# Fitting a nanobody to phosphocarrier protein HPr

How does a binder cover oily side chains while satisfying the polar groups beside them? This site on phosphocarrier protein HPr from Kurthia mixes methionine and isoleucine with hydroxyls, charges and exposed backbone, and burying a polar group without a partner costs energy.

Target sequence: MVSKAYTITAKEGLHARPCSLIVTEAMKYTADLSLAYNESEKNLKSIMAIMALGVPHNATIEIRANGADEEAALEAINAIIYAEKLAQ

Starting nanobody: QVQLQESGGGSVQAGGSLRLSCVASGSISGIVLMDWYRQAPGKQRELVAGIFIFGITVYGDFVKGRFTISRDNAKNTVYLQMDSLKPEDTAVYYCAAHKESSDGSSVRYWGHGTQVTVSS

Computed backbone of the complex, before any changes:
């Protein structure tokens, strides 16, 4: 299992577009992928679950990956988070 | 069970256009994303375009504005308009649907695929 924590600096938090990009990328990997926020942990391959978390500006989240392709998956999600300027 | 039926594939010369269609039928309640993937011989399947139920669209980097995904909810159909086609777009194009349950679980369904061939 691998994981990484982020502070969400995007002014609108994790709104529909960044969530859609992250979820679409997550679907490419076989590893179990999750987003942890405020003691909730939700399936990163579920757009409805991730949207329902309502992750705001300045929130701390953790992306967790567990499976055969866990490192590639985490790296891909990490790249999206920075390319979309969601965290620093 | 969800069934996906692609159509609209075929052969076209470089610079031409094709429009792919994918009709979803069966237990379609809970589909939150329909998308197109493609796979060329010897290559991995790659995302072409997707459309979420709330209207957000996503595209693969190689698309560069040449393709447009759209949806007709009344017909449970998604379309891929493919313009300015290049020989490297030659592949089997697959429709996919992502269905989510209320418990946070999800299932992915795939179509049979439709061949697109772009000749120089």
């Amino acid at each position: 299992m691998v994981s990484k924590a982020y502070t969400i600096t995007a002014k609108e938090g994790l709104h529909a577009r960044p969530c859609s990009l992250i979820v679409t990328e997550a679907m490419k990997y076989t590893a179990d992928l999750s987003l942890a926020y405020n003691e909730s942990e939700k399936n990163l391959k579920s757009i409805m679950a991730i949207m329902a978390l309502g992750v705001p500006h300045n929130a701390t989240i953790e992306i967790r990956a567990n499976g055969a392709d866990e490192e590639a998956a985490l790296e891909a999600i990490n790249a999206i988070i920075y390319a979309e300027k969601l965290a620093q | 069970q969800v069934q996906l039926q692609e159509s609209g594939g075929g052969s076209v010369q470089a610079g031409g256009s094709l429009r792919l269609s994918c009709v979803a039928s069966g237990s379609i309640s809970g589909i939150v994303l329909m998308d197109w993937y493609r796979q060329a011989p010897g290559k991995q399947r790659e995302l072409v375009a997707g459309i979420f139920i709330f209207g957000i669209t996503v595209y693969g980097d190689f698309v560069k504005g040449r393709f447009t995904i759209s949806r007709d909810n009344a017909k449970n159909t998604v379309y891929l308009q493919m313009d300015s086609l290049k020989p490297e777009d030659t592949a089997v194009y697959y429709c996919a649907a992502h269905k989510e349950s209320s418990d946070g679980s999800s299932v992915r369904y795939w179509g049979h695929g439709t061949q697109v061939t772009v000749s120089s």

Nothing here is measured in a laboratory: structures and outcomes alike are computed. Numbering is sequential along each chain, without antibody conventions.

The site spans a helical face of the target, from A16 to K28, and a stretch from K42 to A49 that runs through strand, loop and helix. The nanobody meets it with its three binding loops, CDR1, CDR2 and CDR3. Each candidate makes replacements in the best design so far, initially the starting nanobody, and is compared with it.

## 1. Position 52

Good or bad for predicted binding: F52->N?

Result: Bad, by a wide margin. In CDR2, F52 rests against the target's S20 and I47. With asparagine, the model cannot place the binder reliably. A small amide probably cannot replace the ring's nonpolar surface.

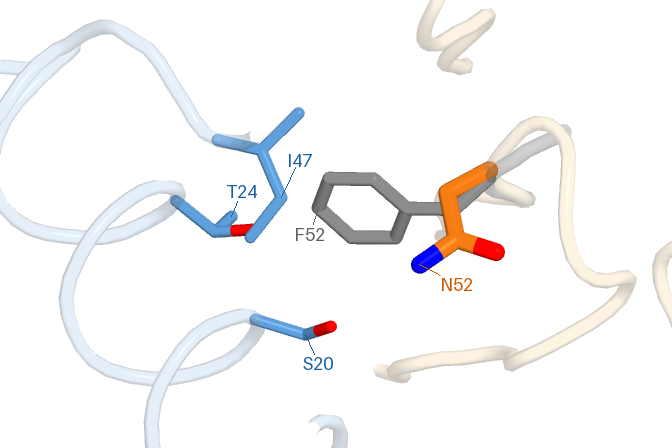
F52->N laid onto the earlier pose near target S20, T24 and I47, with the old side chain gray, the new one orange and target residues blue. Each close-up shows one of several predicted models, with close polar atoms joined by dashes; the description keeps to bonds found in a majority of the models.

## 2. Position 106

Would S106->H be a predicted gain or loss for binding?

Result: Neither one. S106 in CDR3 only grazes the target's N43 and K45. Histidine lies against both and hydrogen-bonds to N43, but these contacts bring no clear benefit, perhaps because water serves such polar groups equally well. Serine stays.

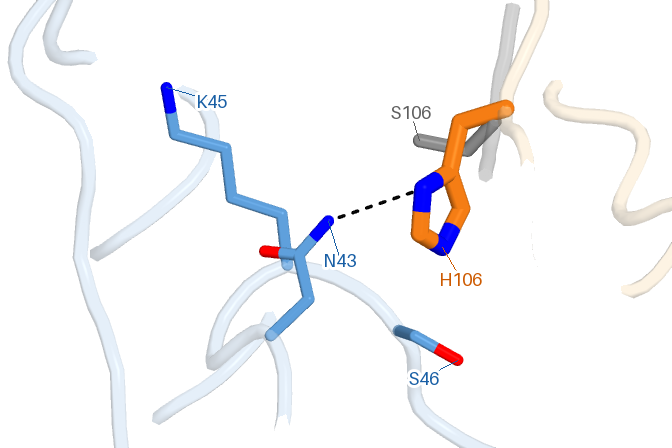
S106->H beside target N43, K45 and S46.

## 3. Position 52

Does the F52->E variant show enhanced predicted affinity?

Result: No, greatly diminished. The ring's contact with the target's S20 and I47 gives way to an uncertain pose. Glutamate is costly to strip of water and likely makes a poor neighbour for isoleucine.

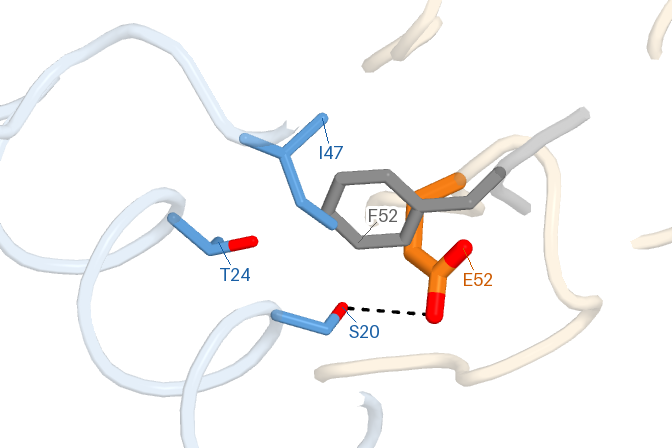
F52->E near target S20, T24 and I47.

## 4. Positions 52 and 104

Good or bad for modelled binding: F52->D with G104->S?

Result: Very bad. No dependable pose emerges. G104 in CDR3 only skims the target's N43 and S46, so trading the CDR2 ring for a short acid is the likelier cause, although the replacements are not tested separately.

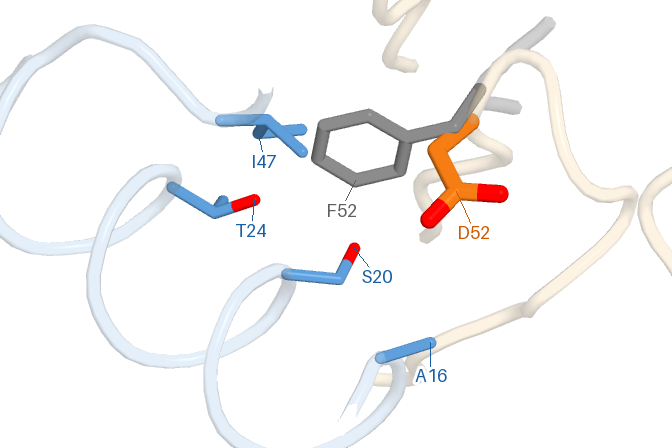
F52->D near target A16, S20, T24 and I47.

## 5. Positions 33 and 52

Would L33->T with F52->N be a predicted gain or loss?

Result: A large loss. L33 in CDR1 normally leans on the target's M27, but this candidate has no settled pose. F52->N alone is already very damaging, so little can be learned about threonine.

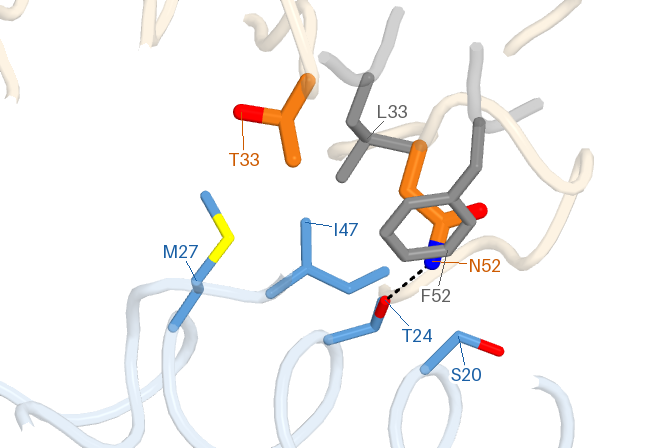
L33->T and F52->N near target S20, T24, M27 and I47.

## 6. Positions 56, 58 and 98

Does combining I56->V, V58->F and H98->Y enhance predicted affinity?

Result: No, it is diminished. In CDR2, I56 touches the target's A16 and V58 its T24. H98 in CDR3 meets the target's M27 and hydrogen-bonds to the backbone of its K45. The new pose is uncertain. The bulkier rings may crowd the interface, but no replacement can be singled out.

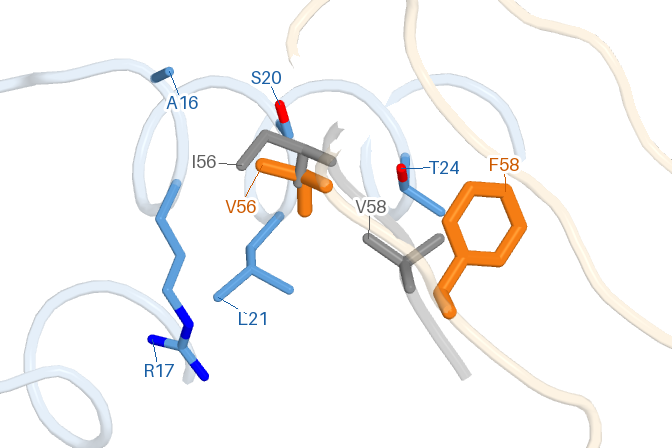
I56->V and V58->F near target A16, R17, S20, L21 and T24.

## 7. Positions 52, 104 and 106

Good or bad for predicted binding: F52->S, G104->Q and S106->D?

Result: Very bad. Aspartate in CDR3 could in principle attract the target's K45, but no trustworthy pose supports that. Serine removes the ring covering the target's I47, which may be explanation enough.

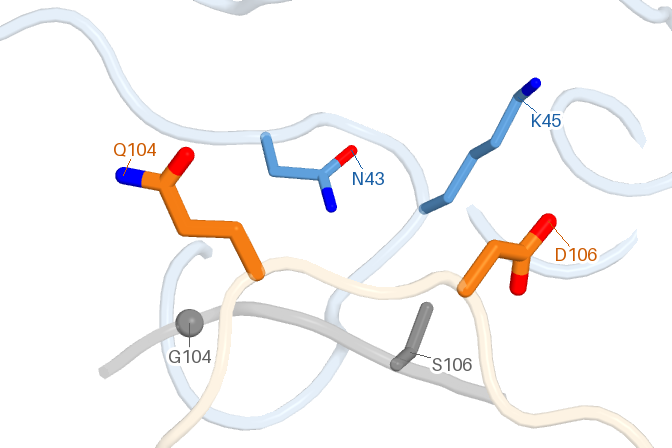
G104->Q and S106->D laid onto the earlier pose near target N43 and K45.

## 8. Positions 32, 56 and 106

Would V32->L, I56->L and S106->T be a computed gain or loss?

Result: A large loss. V32 in CDR1 fits against the target's I47 and M48, and I56 against its A16. Leucine keeps both positions oily but branches differently, and the binder finds no convincing placement. Shape may matter here, though the peripheral threonine could also contribute.

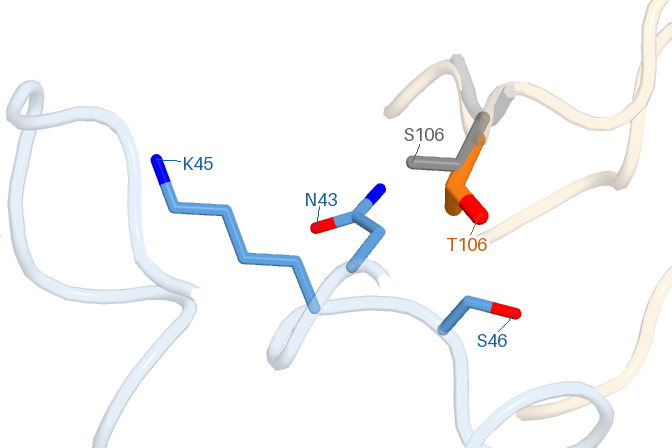
S106->T laid onto the earlier pose near target N43, K45 and S46.

## 9. Position 56

Does the I56->S variant show enhanced predicted affinity?

Result: No, comparable. Serine exchanges packing on the target's A16 for a hydrogen bond to its S20. The binder's F54 reaches target M51, while its H98 and E100 lose hydrogen bonds to the target backbone at K45 and M48, respectively. These changes appear to cancel, and isoleucine stays.

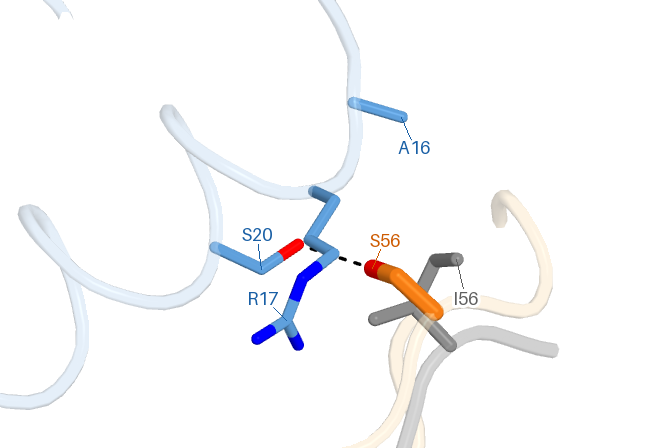
I56->S beside target A16, R17 and S20.

## 10. Position 33

Good or bad for predicted binding: L33->F?

Result: Good. Like leucine, phenylalanine in CDR1 lies against the target's M27, and its broad ring plausibly suits the polarizable methionine sulfur better. The binder's F54 also gains contact with target M51, while its V32 loses target M48. This candidate becomes the best design so far.

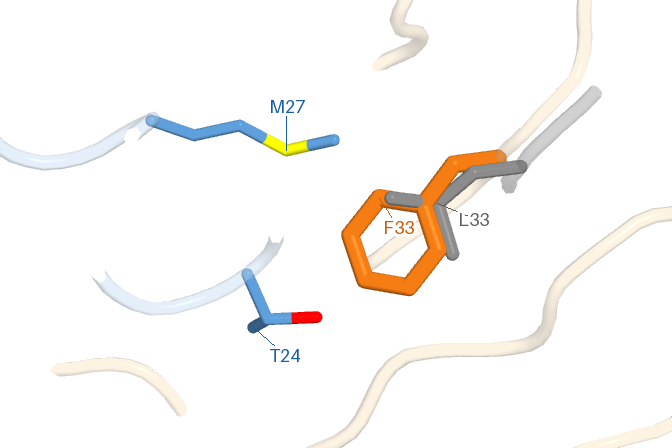
L33->F beside target T24 and M27.

## 11. Positions 52 and 98

Would F52->H with H98->A be a predicted gain or loss?

Result: A large loss, with no reliable pose. Histidine puts a smaller, more polar ring beside the target's I47. Alanine lacks the side chain that reaches the target's M27 and K45 backbone. Either change could be responsible.

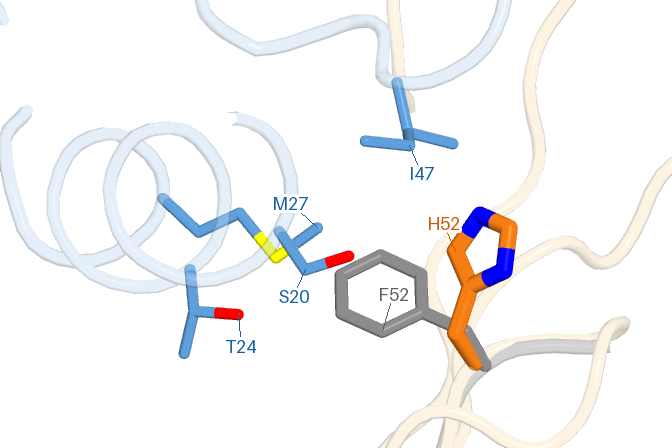
F52->H laid onto the earlier pose near target S20, T24, M27 and I47.

## 12. Positions 52, 54 and 100

Does combining F52->L, F54->L and E100->K enhance modelled affinity?

Result: No, it is greatly diminished, and the pose is unresolved. Both CDR2 rings on the target's I47 shrink. E100 in CDR3 hydrogen-bonds to the target's S46 and the backbone of I47 and M48, where a helix begins. Helix starts generally welcome negative charge, so lysine is a likely mismatch, though its share is unknown.

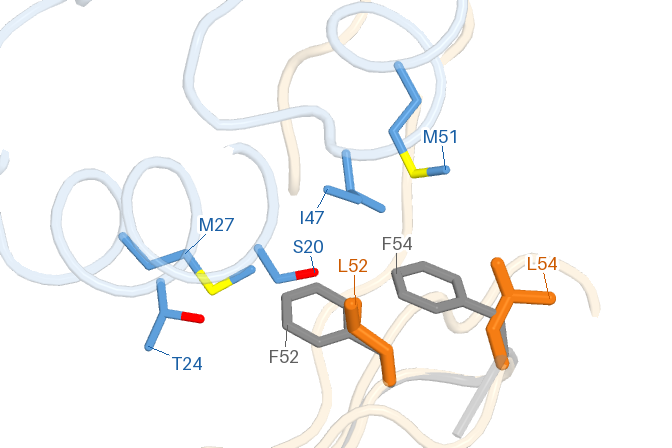
F52->L and F54->L laid onto the earlier pose near target S20, T24, M27, I47 and M51.

## 13. Positions 52 and 104

Good or bad for predicted binding: F52->W with G104->N?

Result: Good. Tryptophan keeps the target's S20 and I47, extends to its V23, T24 and M27, and hydrogen-bonds to T24. An indole offers both a broad nonpolar face and an NH donor, which seems to suit this mixed surface.

Asparagine preserves the hydrogen bond from the binder's backbone to target N43 and adds packing on target A49. The binder's R108 now reaches target M27, while its F54 leaves target M51. The replacements share the credit, and both are carried forward.

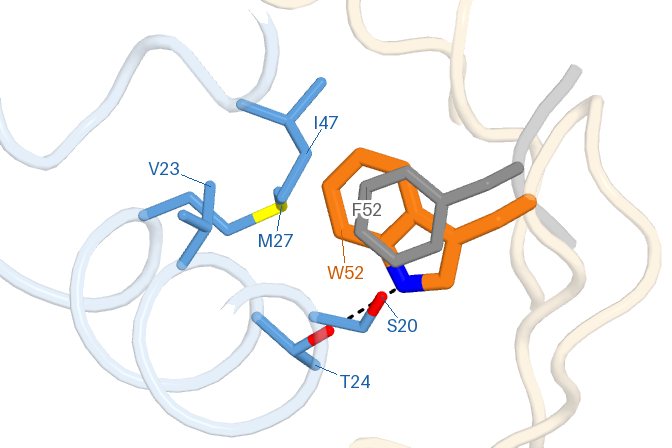
F52->W among target S20, V23, T24, M27 and I47.

## 14. Positions 56, 104 and 106

Would I56->M, N104->V and S106->T be a predicted gain or loss?

Result: A large loss. I56 by now touches the target's A16, R17 and S20, and methionine swaps A16 for L21. Valine keeps target A49 but loses the backbone hydrogen bond to target N43. Threonine meets target S46, and the binder's E100 adds packing on target M48. Valine's branching may distort CDR3, but the cause is not isolated.

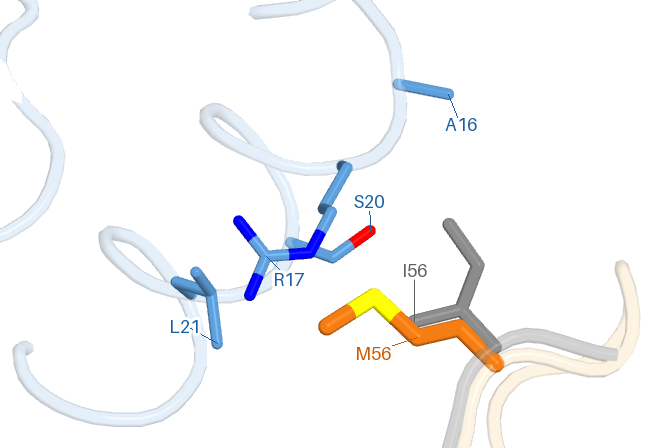
I56->M beside target A16, R17, S20 and L21.

## 15. Positions 33, 52 and 104

Does combining F33->L, W52->N and N104->R enhance predicted affinity?

Result: No, it is greatly diminished. Both rings bearing on the target's T24 and M27 disappear, a long charged chain replaces the asparagine by its A49, and the pose becomes doubtful. Earlier single replacements favor F33 over leucine and disfavor N52, so arginine need not be at fault.

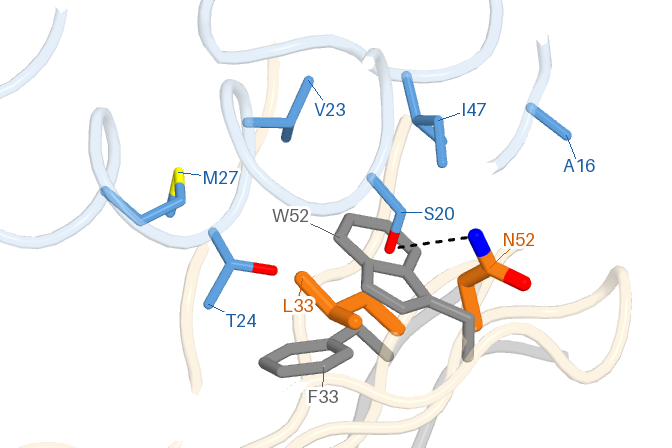
F33->L and W52->N near target A16, S20, V23, T24, M27 and I47.

## 16. Positions 32, 100 and 105

Good or bad for computed binding: V32->A, E100->L and S105->T?

Result: Very bad, with no credible pose. Alanine offers less surface to the target's I47, and leucine cannot accept glutamate's hydrogen bonds from the target's S46 and adjoining backbone. S105 in CDR3 merely brushes target N43, so the other replacements are stronger suspects.

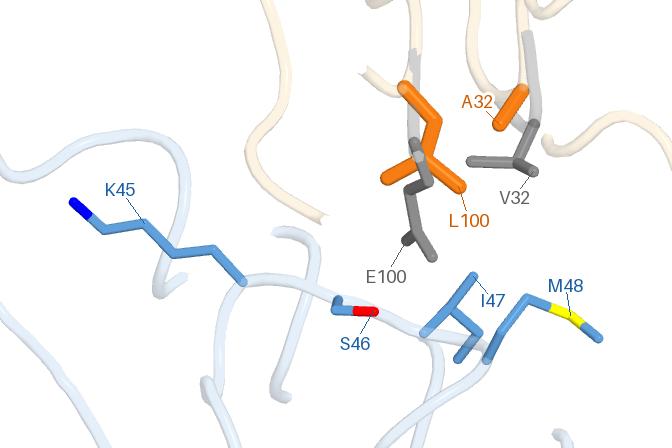
V32->A and E100->L near target K45, S46, I47 and M48.

## 17. Positions 56 and 108

Would I56->V with R108->T be a predicted gain or loss?

Result: A large loss. Valine keeps the target's R17 and S20 but drops A16. Threonine in CDR3 gives up arginine's contact with target M27, and the binder's H98 loses its bond to the target's K45 backbone. New packing of the binder's V32 and E100 on target M48, and F54 on target M51, does not compensate. The earlier tolerance of S56 tentatively points to losing R108.

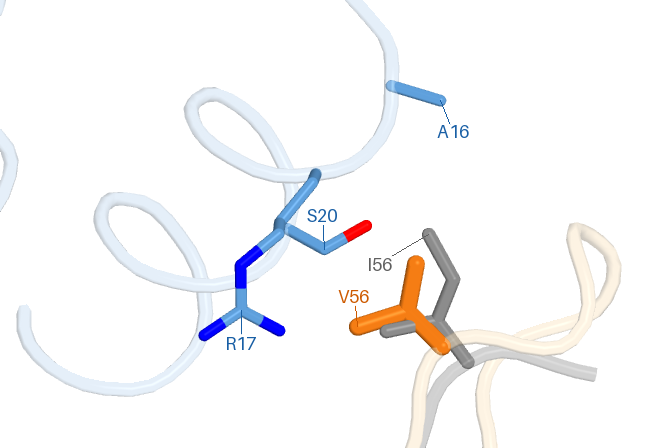
I56->V beside target A16, R17 and S20.

## 18. Positions 57 and 106

Does combining T57->I and S106->Y enhance predicted affinity?

Result: No, it is diminished. Position 57 in CDR2 hardly reaches the target's R17 with either side chain. Tyrosine settles against target K45 and the binder's V58 against target T24, but N104 loses its backbone hydrogen bond to target N43. The large ring may displace CDR3, though isoleucine cannot be excluded.

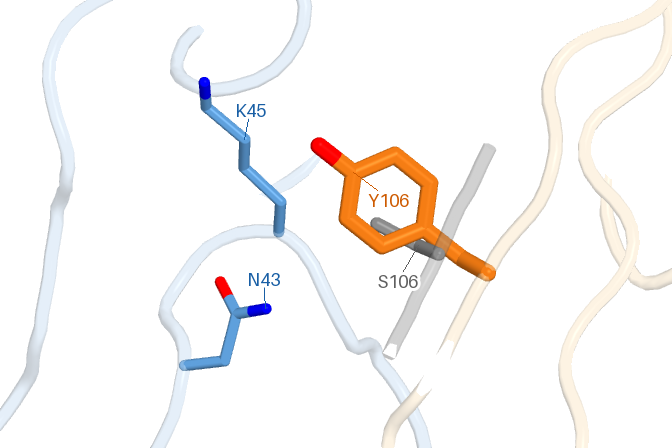
S106->Y beside target N43 and K45.

## 19. Positions 58, 98 and 106

Good or bad for predicted binding: V58->I, H98->Q and S106->A?

Result: Good. Isoleucine's extra carbon turns a glancing approach to the target's L21 and T24 into packing. Glutamine gives up target M27 but keeps the hydrogen bond to the target's K45 backbone. Alanine, like serine, only skirts target N43 and K45. Better filling at 58 is a plausible explanation, but none is isolated, and all are kept.

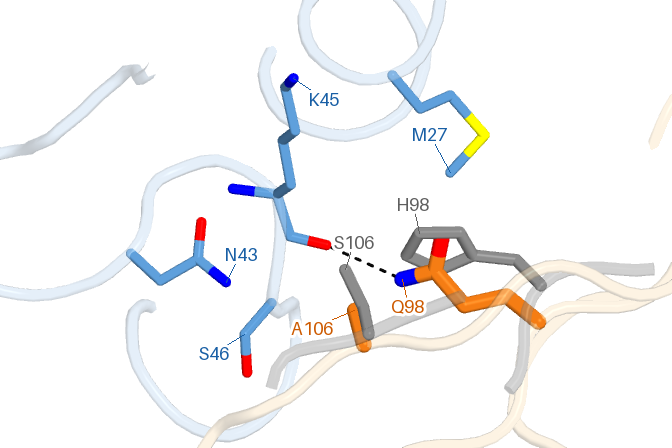
H98->Q and S106->A near target M27, N43, K45 and S46.

## The resulting design

Candidate 19 is the best overall, with a confidently modelled interface and predicted binding far better than at the start. It carries L33->F, F52->W, V58->I, H98->Q, G104->N and S106->A.

Final nanobody: QVQLQESGGGSVQAGGSLRLSCVASGSISGIVFMDWYRQAPGKQRELVAGIWIFGITIYGDFVKGRFTISRDNAKNTVYLQMDSLKPEDTAVYYCAAQKESSDNSAVRYWGHGTQVTVSS

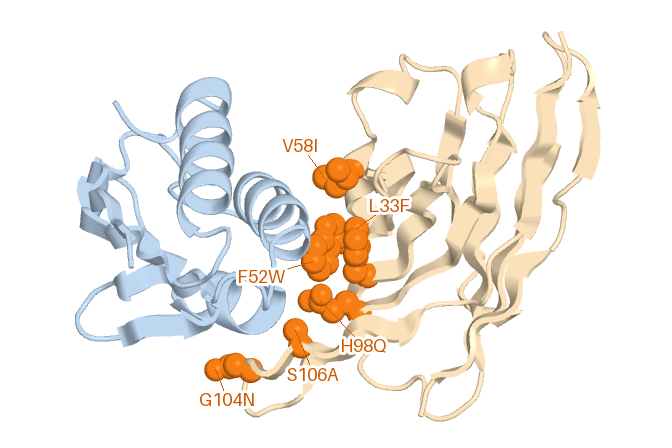
The final complex, with the target pale blue, the binder pale orange and side chains that differ from the start as orange spheres.

## What this target wants

The predictions favor a large aromatic at binder position 52, spanning the target's helical face and I47, with tryptophan also bonding to T24. Around it they favor phenylalanine at 33 against target M27. The best design also sets V32 and F54 on target I47, I56 and I58 along the helix, R108 on target M27 and framework L47 on target K28.

Toward the target's strand and loop, the predictions favor preserving hydrogen bonds: binder Q98 to the K45 backbone, E100 to S46 and the following helix start, and the N104 backbone to N43. The evidence for these comes from combined replacements.

The clearest thing to avoid is a small polar or acidic side chain at 52. Removing the acid at 100 or shortening R108 also looks risky, and extra contacts from 106 bring no predicted advantage.